The part of ENY2 this antibody Fv covers is mostly helical and thick with charge. Glutamates dominate, lysines and arginines sit among them, and a few greasy or small residues fill the gaps. The target is the transcription and mRNA export factor ENY2 from the fern *Ceratopteris richardii*. Everything below, structures and outcomes alike, is computed rather than measured: a structure prediction model expects these effects, and real binding may not follow them.

Target (ENY2): MRASVNRPPTPDGDEEKAAEPTLQEIINIKLIESGEKEKLKELLRERLIECGWKDEMKGYCRALTRKRGRADVTLDELIRTITPKGRSSVPDSVKAELLQRIRSFLLSAAL

Starting binder, heavy chain (HC) and light chain (LC): VH: EVQLVQSGAEVKKPGASVKVSCKASGYTFTDDVMHWVRQAPGQGLEWMGRIVPRSGITNYAQKFQGRVTMTRDTSISTAYMELSRLRSDDTAVYYCARSYGDYWGQGTLVTVSS VL: QSVLTQPPSVSEAPRQRVTISCSGSSSNIGDFSVHWYQQLPGKAPKLLIYYTDYRSAGVSDRFSGSKSGTSASLAISGLQSEDEADYYCAAYDSSSSERVFGGGTKLTVL

Here is the predicted structure of the unmutated complex.
């Protein structure tokens, strides 16, 4: 006789999305609370100097202003042009290093 | 296994030039800067400059500006450092080092003597 | 002349703790991470500590790094005879756009 076994309602996927943090949100909160997010931001800034990214972006800005003339290039135009270049110019090794540190942090936090 | 393998020891006369090579393996050569650091006998480490291998952009220590040239050949994953107008106080071990120095070459002794 | 200041030598008994200081300025240690290298005689430098307090792979947890203000410290606990070496600190310096080193510290285990 299987009658009368009432399972408690389980949250469905929509309730979980509305009520509970995603894995990304949990990781981000752990990084913030531990201070590890600030360490990673400093690491990224220094790695961008160490990989030459900063110098390459300066060179790109100079090339843009030389081609167009300095008076003809606005700050907003520079930012719009440079931003996708900046993102695409980050080396895979820098991204991999940041990911490895996040992984190591999560392992040390008792995964 | 990241490795940086440098060219062999050299003996030079004052006024000559030397070019040291550093062949990289075990990583994407164009992803990290290459630094050059020297160490005179019994002395500390001295930064000479760095090169961004993807673009060839260089930055030299002010002390070596005008005498040092750093280049690379990305097709063979090799960085080069050339120091000109050598003098006896340029006698040192010359190292290449990746990025923040997680890997170093074995060093190249350059002796400058008359 | 080194930009970062380290004591020329430090010494301590086995199994004890020693610290090696590295003093800089706001343009280097104040704003940027410190890396520490061990150099055994006749060898290339070896990374011990990077980004101030991360240990390099294979480095004992007896080694630790920290910084406060414009000064950094390398601490070595449980001193062993194989810890005898020269130790260098390094950091980026924004005022010169150069990497700068300390003058090195010779550690002796008595």
């Amino acid at each position: 006789m299987r009658a009368s076994v009432n399972r408690p309602p389980t949250p469905d996927g929509d309730e979980e999305k509305a009520a509970e943090p995603t894995l990304q949100e949990i990781i981000n909160i752990k990084l913030i609370e531990s201070g590890e997010k600030e360490k990673l931001k400093e690491l990224l800034r220094e790695r961008l100097i160490e990989c030459g990214w900063k110098d390459e972006m300066k060179g790109y800005c100079r090339a843009l202003t030389r081609k167009r003339g300095r008076a003809d290039v606005t700050l907003d135009e520079l930012i719009r042009t440079i931003t996708p270049k900046g993102r695409s110019s980050v080396p895979d090794s820098v991204k991999a290093e940041l990911l490895q540190r996040i992984r190591s942090f999560l392992l040390s936090a008792a995964l | 296994e990241v490795q940086l393998v440098q060219s062999g020891a050299e003996v030079k006369k004052p006024g000559a030039s030397v070019k040291v090579s550093c062949k990289a393996s075990g990583y994407t050569f164009t992803d990290d800067v290459m630094h050059w650091v020297r160490q005179a006998p019994g002395q500390g480490l001295e930064w000479m400059g760095r090169i961004v291998p993807r673009s060839g952009i260089t930055n030299y220590a002010q002390k070596f500006q005008g005498r040092v040239t750093m280049t690379r050949d990305t097709s063979i994953s090799t960085a080069y450092m050339e120091l000109s107008r050598l003098r006896s106080d340029d006698t040192a071990v010359y190292y290449c080092a990746r990025s923040y120095g997680d890997y170093w070459g074995q060093g190249t002794l350059v002796t400058v003597s008359s | 002349q080194s930009v970062l200041t380290q004591p020329p030598s430090v010494s301590e008994a086995p199994r004890q703790r020693v610290t090696i200081s590295c003093s800089g300025s706001s343009s280097n240690i104040g704003d940027f991470s410190v890396h520490w290298y061990q150099q055994l005689p006749g060898k290339a430098p070896k990374l011990l500590i990077y980004y101030t307090d991360y240990r390099s792979a294979g480095v004992s947890d007896r080694f630790s790094g920290s910084k406060s203000g414009t000064s950094a410290s390398l601490a070595i606990s449980g001193l062993q005879s194989e810890d005898e070496a020269d130790y260098y600190c390094a950091a980026y310096d924004s005022s010169s756009s150069e990497r700068v080193f300390g003058g090195g510290t010779k550690l002796t285990v008595l």

Residues are numbered sequentially along each chain, not by an antibody scheme. On the target, the helical part of the site includes E36, K39, L43, E46, R47, E50 and C51, then S93, E97 and R101 further along, with G52 and P91 in loops. The HC mostly covers the stretch from R47 to E56 plus P91, S93 and E97. The LC covers E36 to E50 and R101. In the starting model, HC D32 pairs with target R47, HC R50 with D55, HC R54 with E56, and LC D53 with K39. Each step below changes the incumbent, meaning the best design so far.

### Step 1: HC Y100G

Here's the takeaway for HC Y100G: binding is predicted to hold steady, so the starting design stayed the incumbent. Y100 sits in CDR-H3 and hydrogen-bonded to target E97. Glycine has no side chain to do that, but its backbone hydrogen-bonded to E50 instead. Nearby, HC R50 swapped its salt bridge with D55 for a hydrogen bond to the backbone of E50. My inference is that the tyrosine's single polar contact was worth little, so the replacement contacts could cover for it.

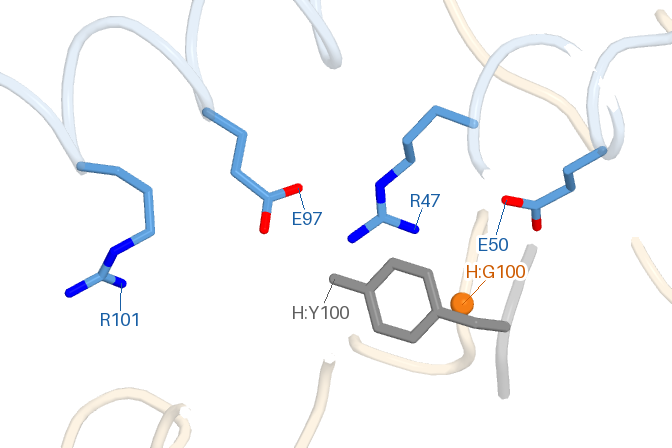
Close-up of HC Y100G, with the old side chain in gray, the new residue in orange and target residues R47, E50, E97 and R101 in blue. These views use one predicted model apiece and draw its polar contacts as dashes; the discussion ignores those that don't recur across predictions.

### Step 2: HC V33S + LC Y92K

With HC V33S + LC Y92K, binding comes out stronger than for the incumbent, at least as predicted, and the pair was carried forward. HC V33, in CDR-H1, had packed on target E50 and C51. Serine hydrogen-bonded to E50 instead, through both its side chain and its backbone. LC Y92, in CDR-L3, packed on I49, and so did the lysine that replaced it. A small polar residue plausibly suits a glutamate better than valine does, and a lysine adds positive charge near an acidic surface. The two mutations arrived together, though, so neither can claim the gain.

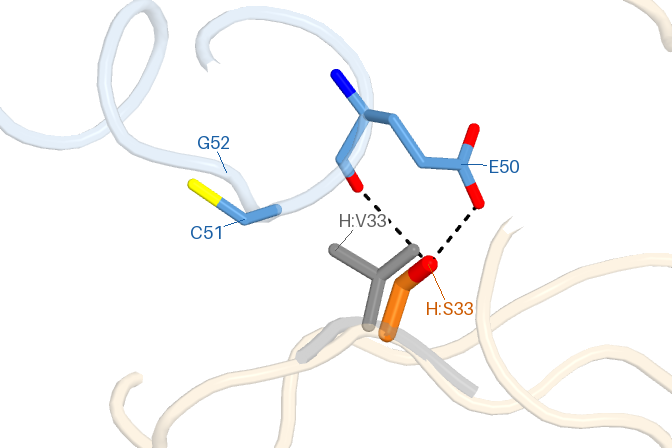
Close-up of HC V33S, with target residues E50, C51 and G52.

### Step 3: HC D32Y

HC D32Y likely favors complex formation, according to the model, and it became part of the incumbent. D32, also in CDR-H1, had a salt bridge with target R47. Tyrosine gave that up and packed on R47 instead. The binder also shifted on the target: HC R54 now hydrogen-bonded to the backbone of C51 and packed on C51 and G52, while HC D31 lost its contacts with P91 and S93. Losing a charge pair looks bad on paper, so I'd infer that the new R54 contacts more than made up for it.

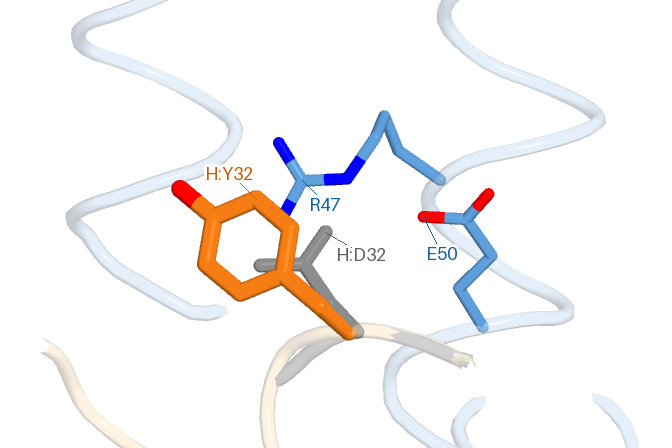
Close-up of HC D32Y, with the old binder laid onto the new pose and target residues R47 and E50 shown.

### Step 4: HC R54H

The HC R54H mutation is predicted to compromise affinity for the target severely, so the incumbent stood. R54, in CDR-H2, was making the contacts with C51 and G52 described in the last step. Histidine made none of them and only hydrogen-bonded to E56. It is shorter than arginine and much less reliably charged, which probably explains why it was a poor stand-in here.

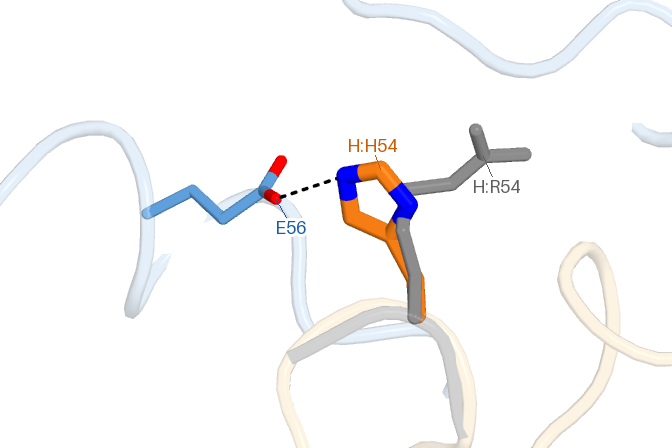
Close-up of HC R54H, with the old binder laid onto the new pose and target residue E56 shown.

### Step 5: LC Y51K

Entry for the LC Y51K variant of this binder. Predicted verdict: impaired binder, so it was dropped. Y51, in CDR-L2, packed on target E42 and L43. Lysine kept the L43 contact and formed salt bridges with E42 and E46, which sounds like an upgrade. But LC K92 had already been paired with E46, and it lost that bridge. The likely reading is that two lysines were competing for the same glutamate, so the new charge was partly redundant while the aromatic ring was gone.

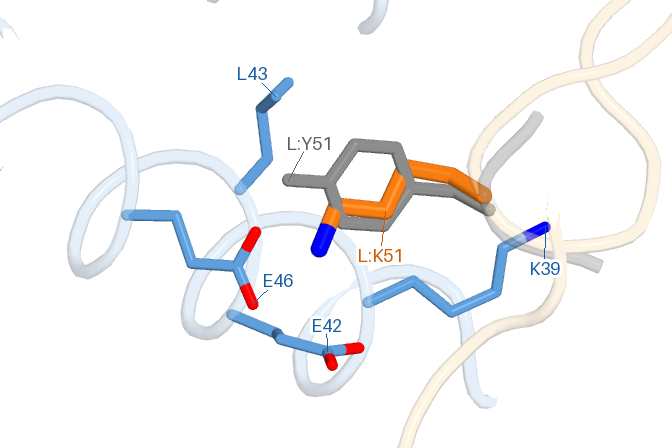
Close-up of LC Y51K, with target residues K39, E42, L43 and E46.

### Step 6: HC Y32D + LC Y54V

Here's the takeaway for HC Y32D + LC Y54V: binding is predicted to deteriorate sharply, and the incumbent was kept. HC D32 restored the starting residue and its salt bridge with target R47. LC Y54, in CDR-L2, had hydrogen-bonded to E36 and packed on E36 and R101; V54 held no lasting contact with the target. The pose moved too, and HC R54 lost its grip on C51. Valine is smaller and can't hydrogen-bond through its side chain, which fits the loss on the LC side, but the pairing leaves the blame unassigned.

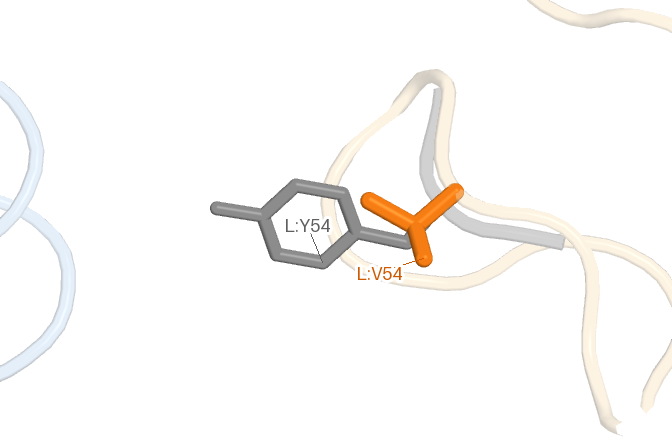
Close-up of LC Y54V, with the old binder laid onto the new pose and no target residue close enough to be drawn.

### Step 7: HC S33N

With HC S33N, binding comes out far weaker than for the incumbent in the prediction, so S33 stayed. Serine had hydrogen-bonded to target E50 and packed on it. Asparagine still packed there and added hydrogen bonds to the backbone of I49 and G52, plus one between its own backbone and that of E50. HC H35 and R50 gained polar contacts as well. Meanwhile the pose shifted and HC R54 lost every contact with C51 and G52. I'd infer that the bulkier side chain disturbed its surroundings, and that extra hydrogen bonds didn't pay for it.

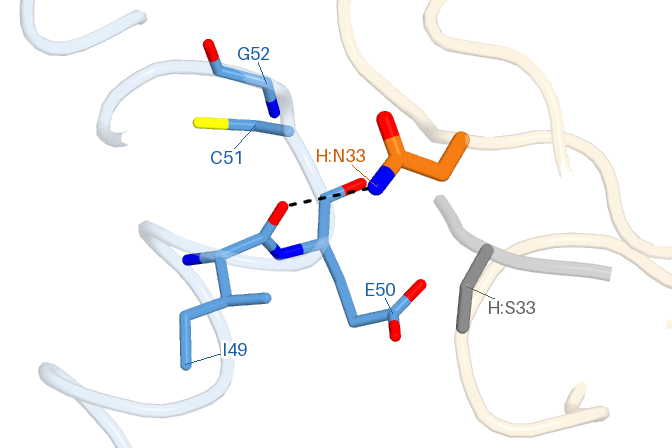
Close-up of HC S33N, with target residues I49, E50, C51 and G52.

### Step 8: HC D31F

HC D31F likely leaves complex formation unaffected, by the model's estimate, and the incumbent didn't change. D31, in CDR-H1, made a backbone hydrogen bond to target R47 and a hydrogen bond to S93. Phenylalanine lost both and packed on P91. Trading polar contacts for a greasy one on proline seems to have been roughly an even swap.

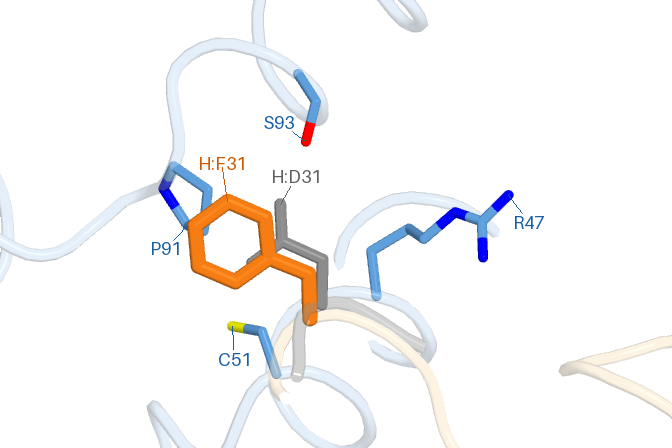
Close-up of HC D31F, with target residues R47, C51, P91 and S93.

### Step 9: HC S99D + LC Y54H

The HC S99D + LC Y54H double mutation is predicted to compromise affinity for the target badly, and it was not kept. HC S99, in CDR-H3, hydrogen-bonded to target E50. Aspartate gained a salt bridge with R47 but put a negative charge right beside E50. On the LC, H54 kept a hydrogen bond to R101 but lost the contacts with E36. HC R54 also came away from C51. Repulsion between D99 and E50 is a plausible contributor, though the two mutations can't be separated.

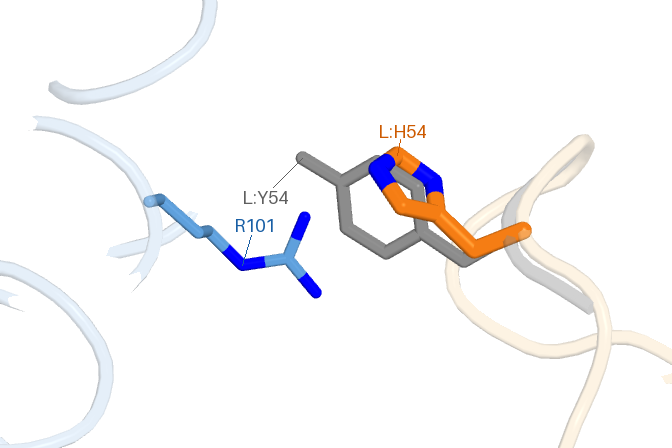
Close-up of LC Y54H, with the old binder laid onto the new pose and target residue R101 shown.

### Step 10: HC Y32S + LC R99T

Entry for the HC Y32S + LC R99T variant of this binder. Predicted verdict: strongly impaired binder, and the incumbent carried on. HC Y32 had packed on target R47, while S32 hydrogen-bonded to it. LC position 99, in CDR-L3, held no lasting target contact either before or after. HC D31 regained P91 and S93, but HC R54 lost C51 and G52. Those R54 losses may matter, but the contacts don't show which mutation was responsible.

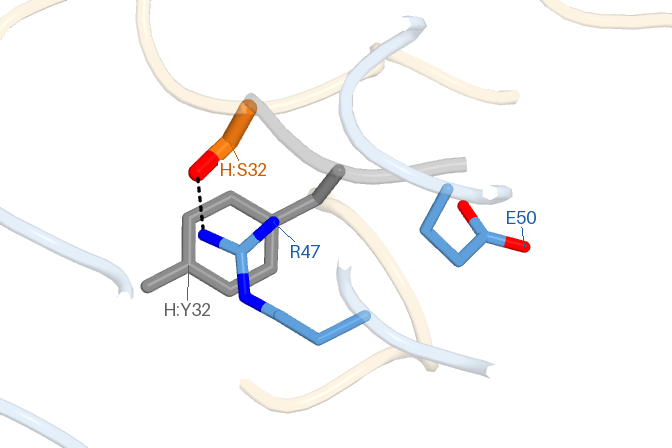
Close-up of HC Y32S, with target residues R47 and E50.

### Step 11: HC D31H

Here's the takeaway for HC D31H: binding is predicted to hold steady, with no change of incumbent. Histidine kept the backbone hydrogen bond to target R47 and lost the side-chain one to S93. As with D31F, the S93 contact looks dispensable.

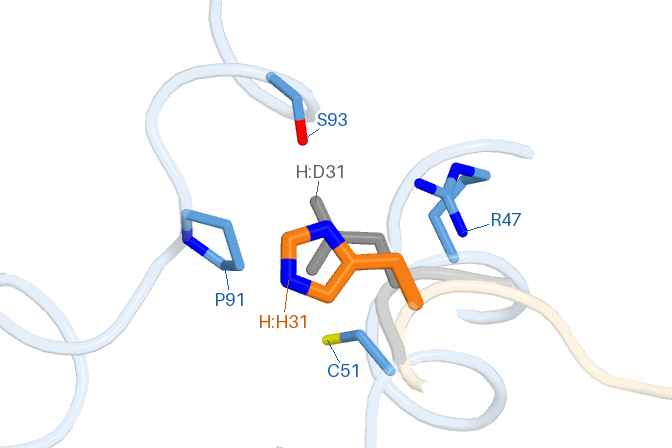
Close-up of HC D31H, with target residues R47, C51, P91 and S93.

### Step 12: HC Y100R

With HC Y100R, binding comes out stronger than for the incumbent, again as a prediction, and the mutation was carried forward. By this point Y100 made only marginal contact with target E50 and E97. Arginine formed a salt bridge with E97, despite sitting near the like-charged R47. HC S33 lost its hydrogen bond to E50 and R54 lost its packing on G52, but R54 held on to C51. A positive charge facing a glutamate is the likely source of the gain.

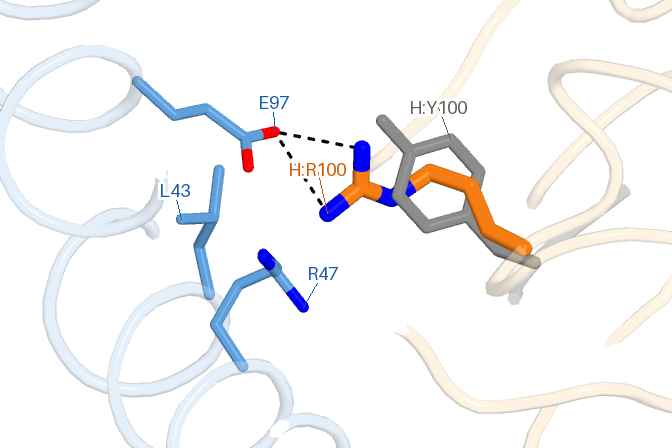
Close-up of HC Y100R, with target residues L43, R47 and E97.

### Step 13: HC Y32S

HC Y32S likely leaves complex formation unaffected, the model suggests, so Y32 stayed by default. Tyrosine's packing on target R47 gave way to faint contact with R47 and E50. The same mutation sat in the badly weakened pair of step 10, but there it came with LC R99T and without HC R100. This time R54 kept its contacts, which may be why little changed.

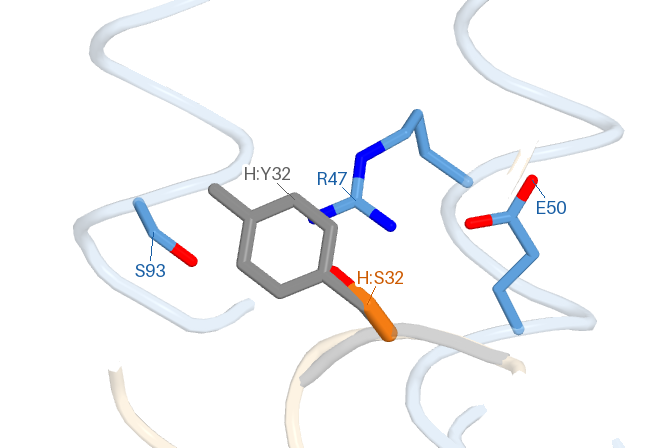
Close-up of HC Y32S, with target residues R47, E50 and S93.

### Step 14: HC V52R

The HC V52R mutation is predicted to compromise affinity for the target, and the incumbent was retained. V52, in CDR-H2, only brushed the stretch from I49 to D55. Arginine packed on I49 and E50, and LC Y51 picked up contacts with E46. In exchange, HC R54 lost its packing on C51 and HC S55 lost D55 altogether. The larger side chain probably crowded its CDR-H2 neighbors.

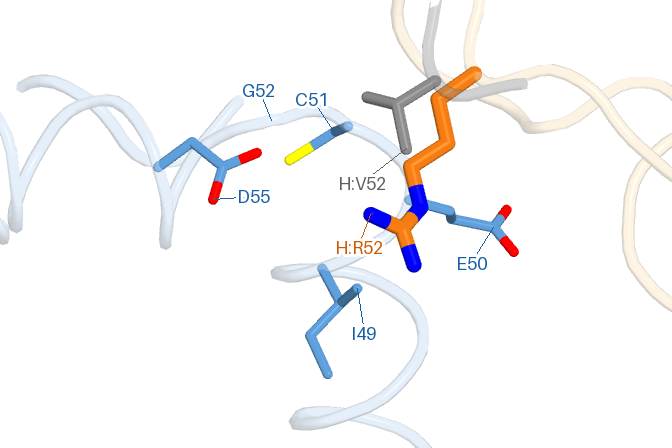
Close-up of HC V52R, with target residues I49, E50, C51, G52 and D55.

### Step 15: HC S33N + HC R100T

Entry for the HC S33N + R100T variant of this binder. Predicted verdict: severely impaired binder, so the incumbent survived. N33 made the same backbone hydrogen bonds to target I49, E50 and G52 as in step 7, and R54 again lost C51. T100 made no lasting contact, so the salt bridge with E97 vanished. Threonine is uncharged and can't replace it, but S33N was already costly alone, so R100T's share is unclear.

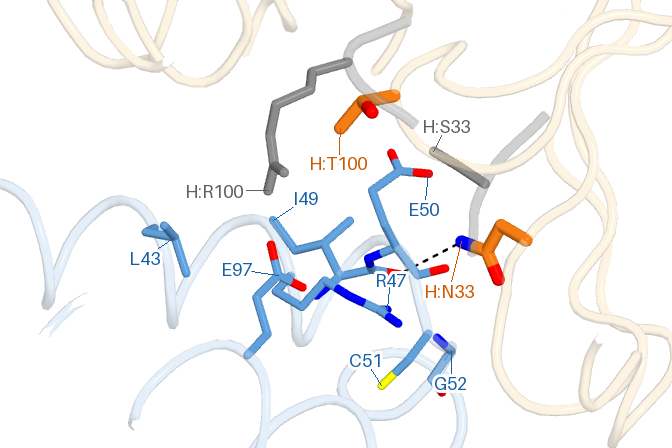
Close-up of HC S33N + R100T, with target residues L43, R47, I49, E50, C51, G52 and E97.

### Where it ended up

The overall best is the step 12 design: the starting binder plus HC V33S, D32Y and Y100R and LC Y92K. It is predicted to bind far better than the start.

Final binder, HC and LC: VH: EVQLVQSGAEVKKPGASVKVSCKASGYTFTDYSMHWVRQAPGQGLEWMGRIVPRSGITNYAQKFQGRVTMTRDTSISTAYMELSRLRSDDTAVYYCARSRGDYWGQGTLVTVSS VL: QSVLTQPPSVSEAPRQRVTISCSGSSSNIGDFSVHWYQQLPGKAPKLLIYYTDYRSAGVSDRFSGSKSGTSASLAISGLQSEDEADYYCAAKDSSSSERVFGGGTKLTVL

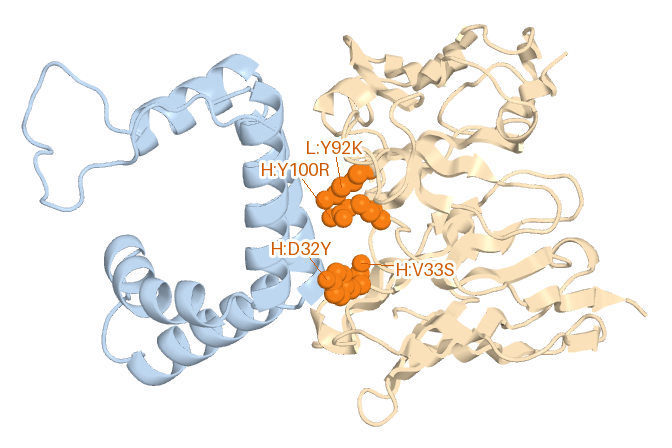
The whole final complex, with the target in pale blue, the binder in pale orange and the side chains that differ from the start as orange spheres.

### What this target wants from a binder

The predictions favor answering the target's glutamates with well-placed positive charge, not simply more of it. At HC 100, arginine reaching E97 beat tyrosine, while glycine merely matched tyrosine in the starting design. At HC 54, keep arginine: histidine was much worse, and the weakened HC variants generally lost R54's contacts with C51 too. That is a correlation, but a consistent one.

At HC 33, favor a small polar serine against E50 and avoid asparagine; serine's advantage over valine is less certain because it came with LC Y92K. That lysine can pair with E46, with the same doubt attached. HC 32 beside R47 took tyrosine over aspartate, yet serine did about as well in the latest background. HC 31 tolerated aspartate, phenylalanine and histidine. Keep HC 52 modest in size.

On the LC, tyrosine at 51 is favored over lysine. Tyrosine at 54, touching E36 and R101, looks worth keeping, although both replacements were tried only in pairs. The same caution applies to avoiding a negative charge at HC 99, next to E50.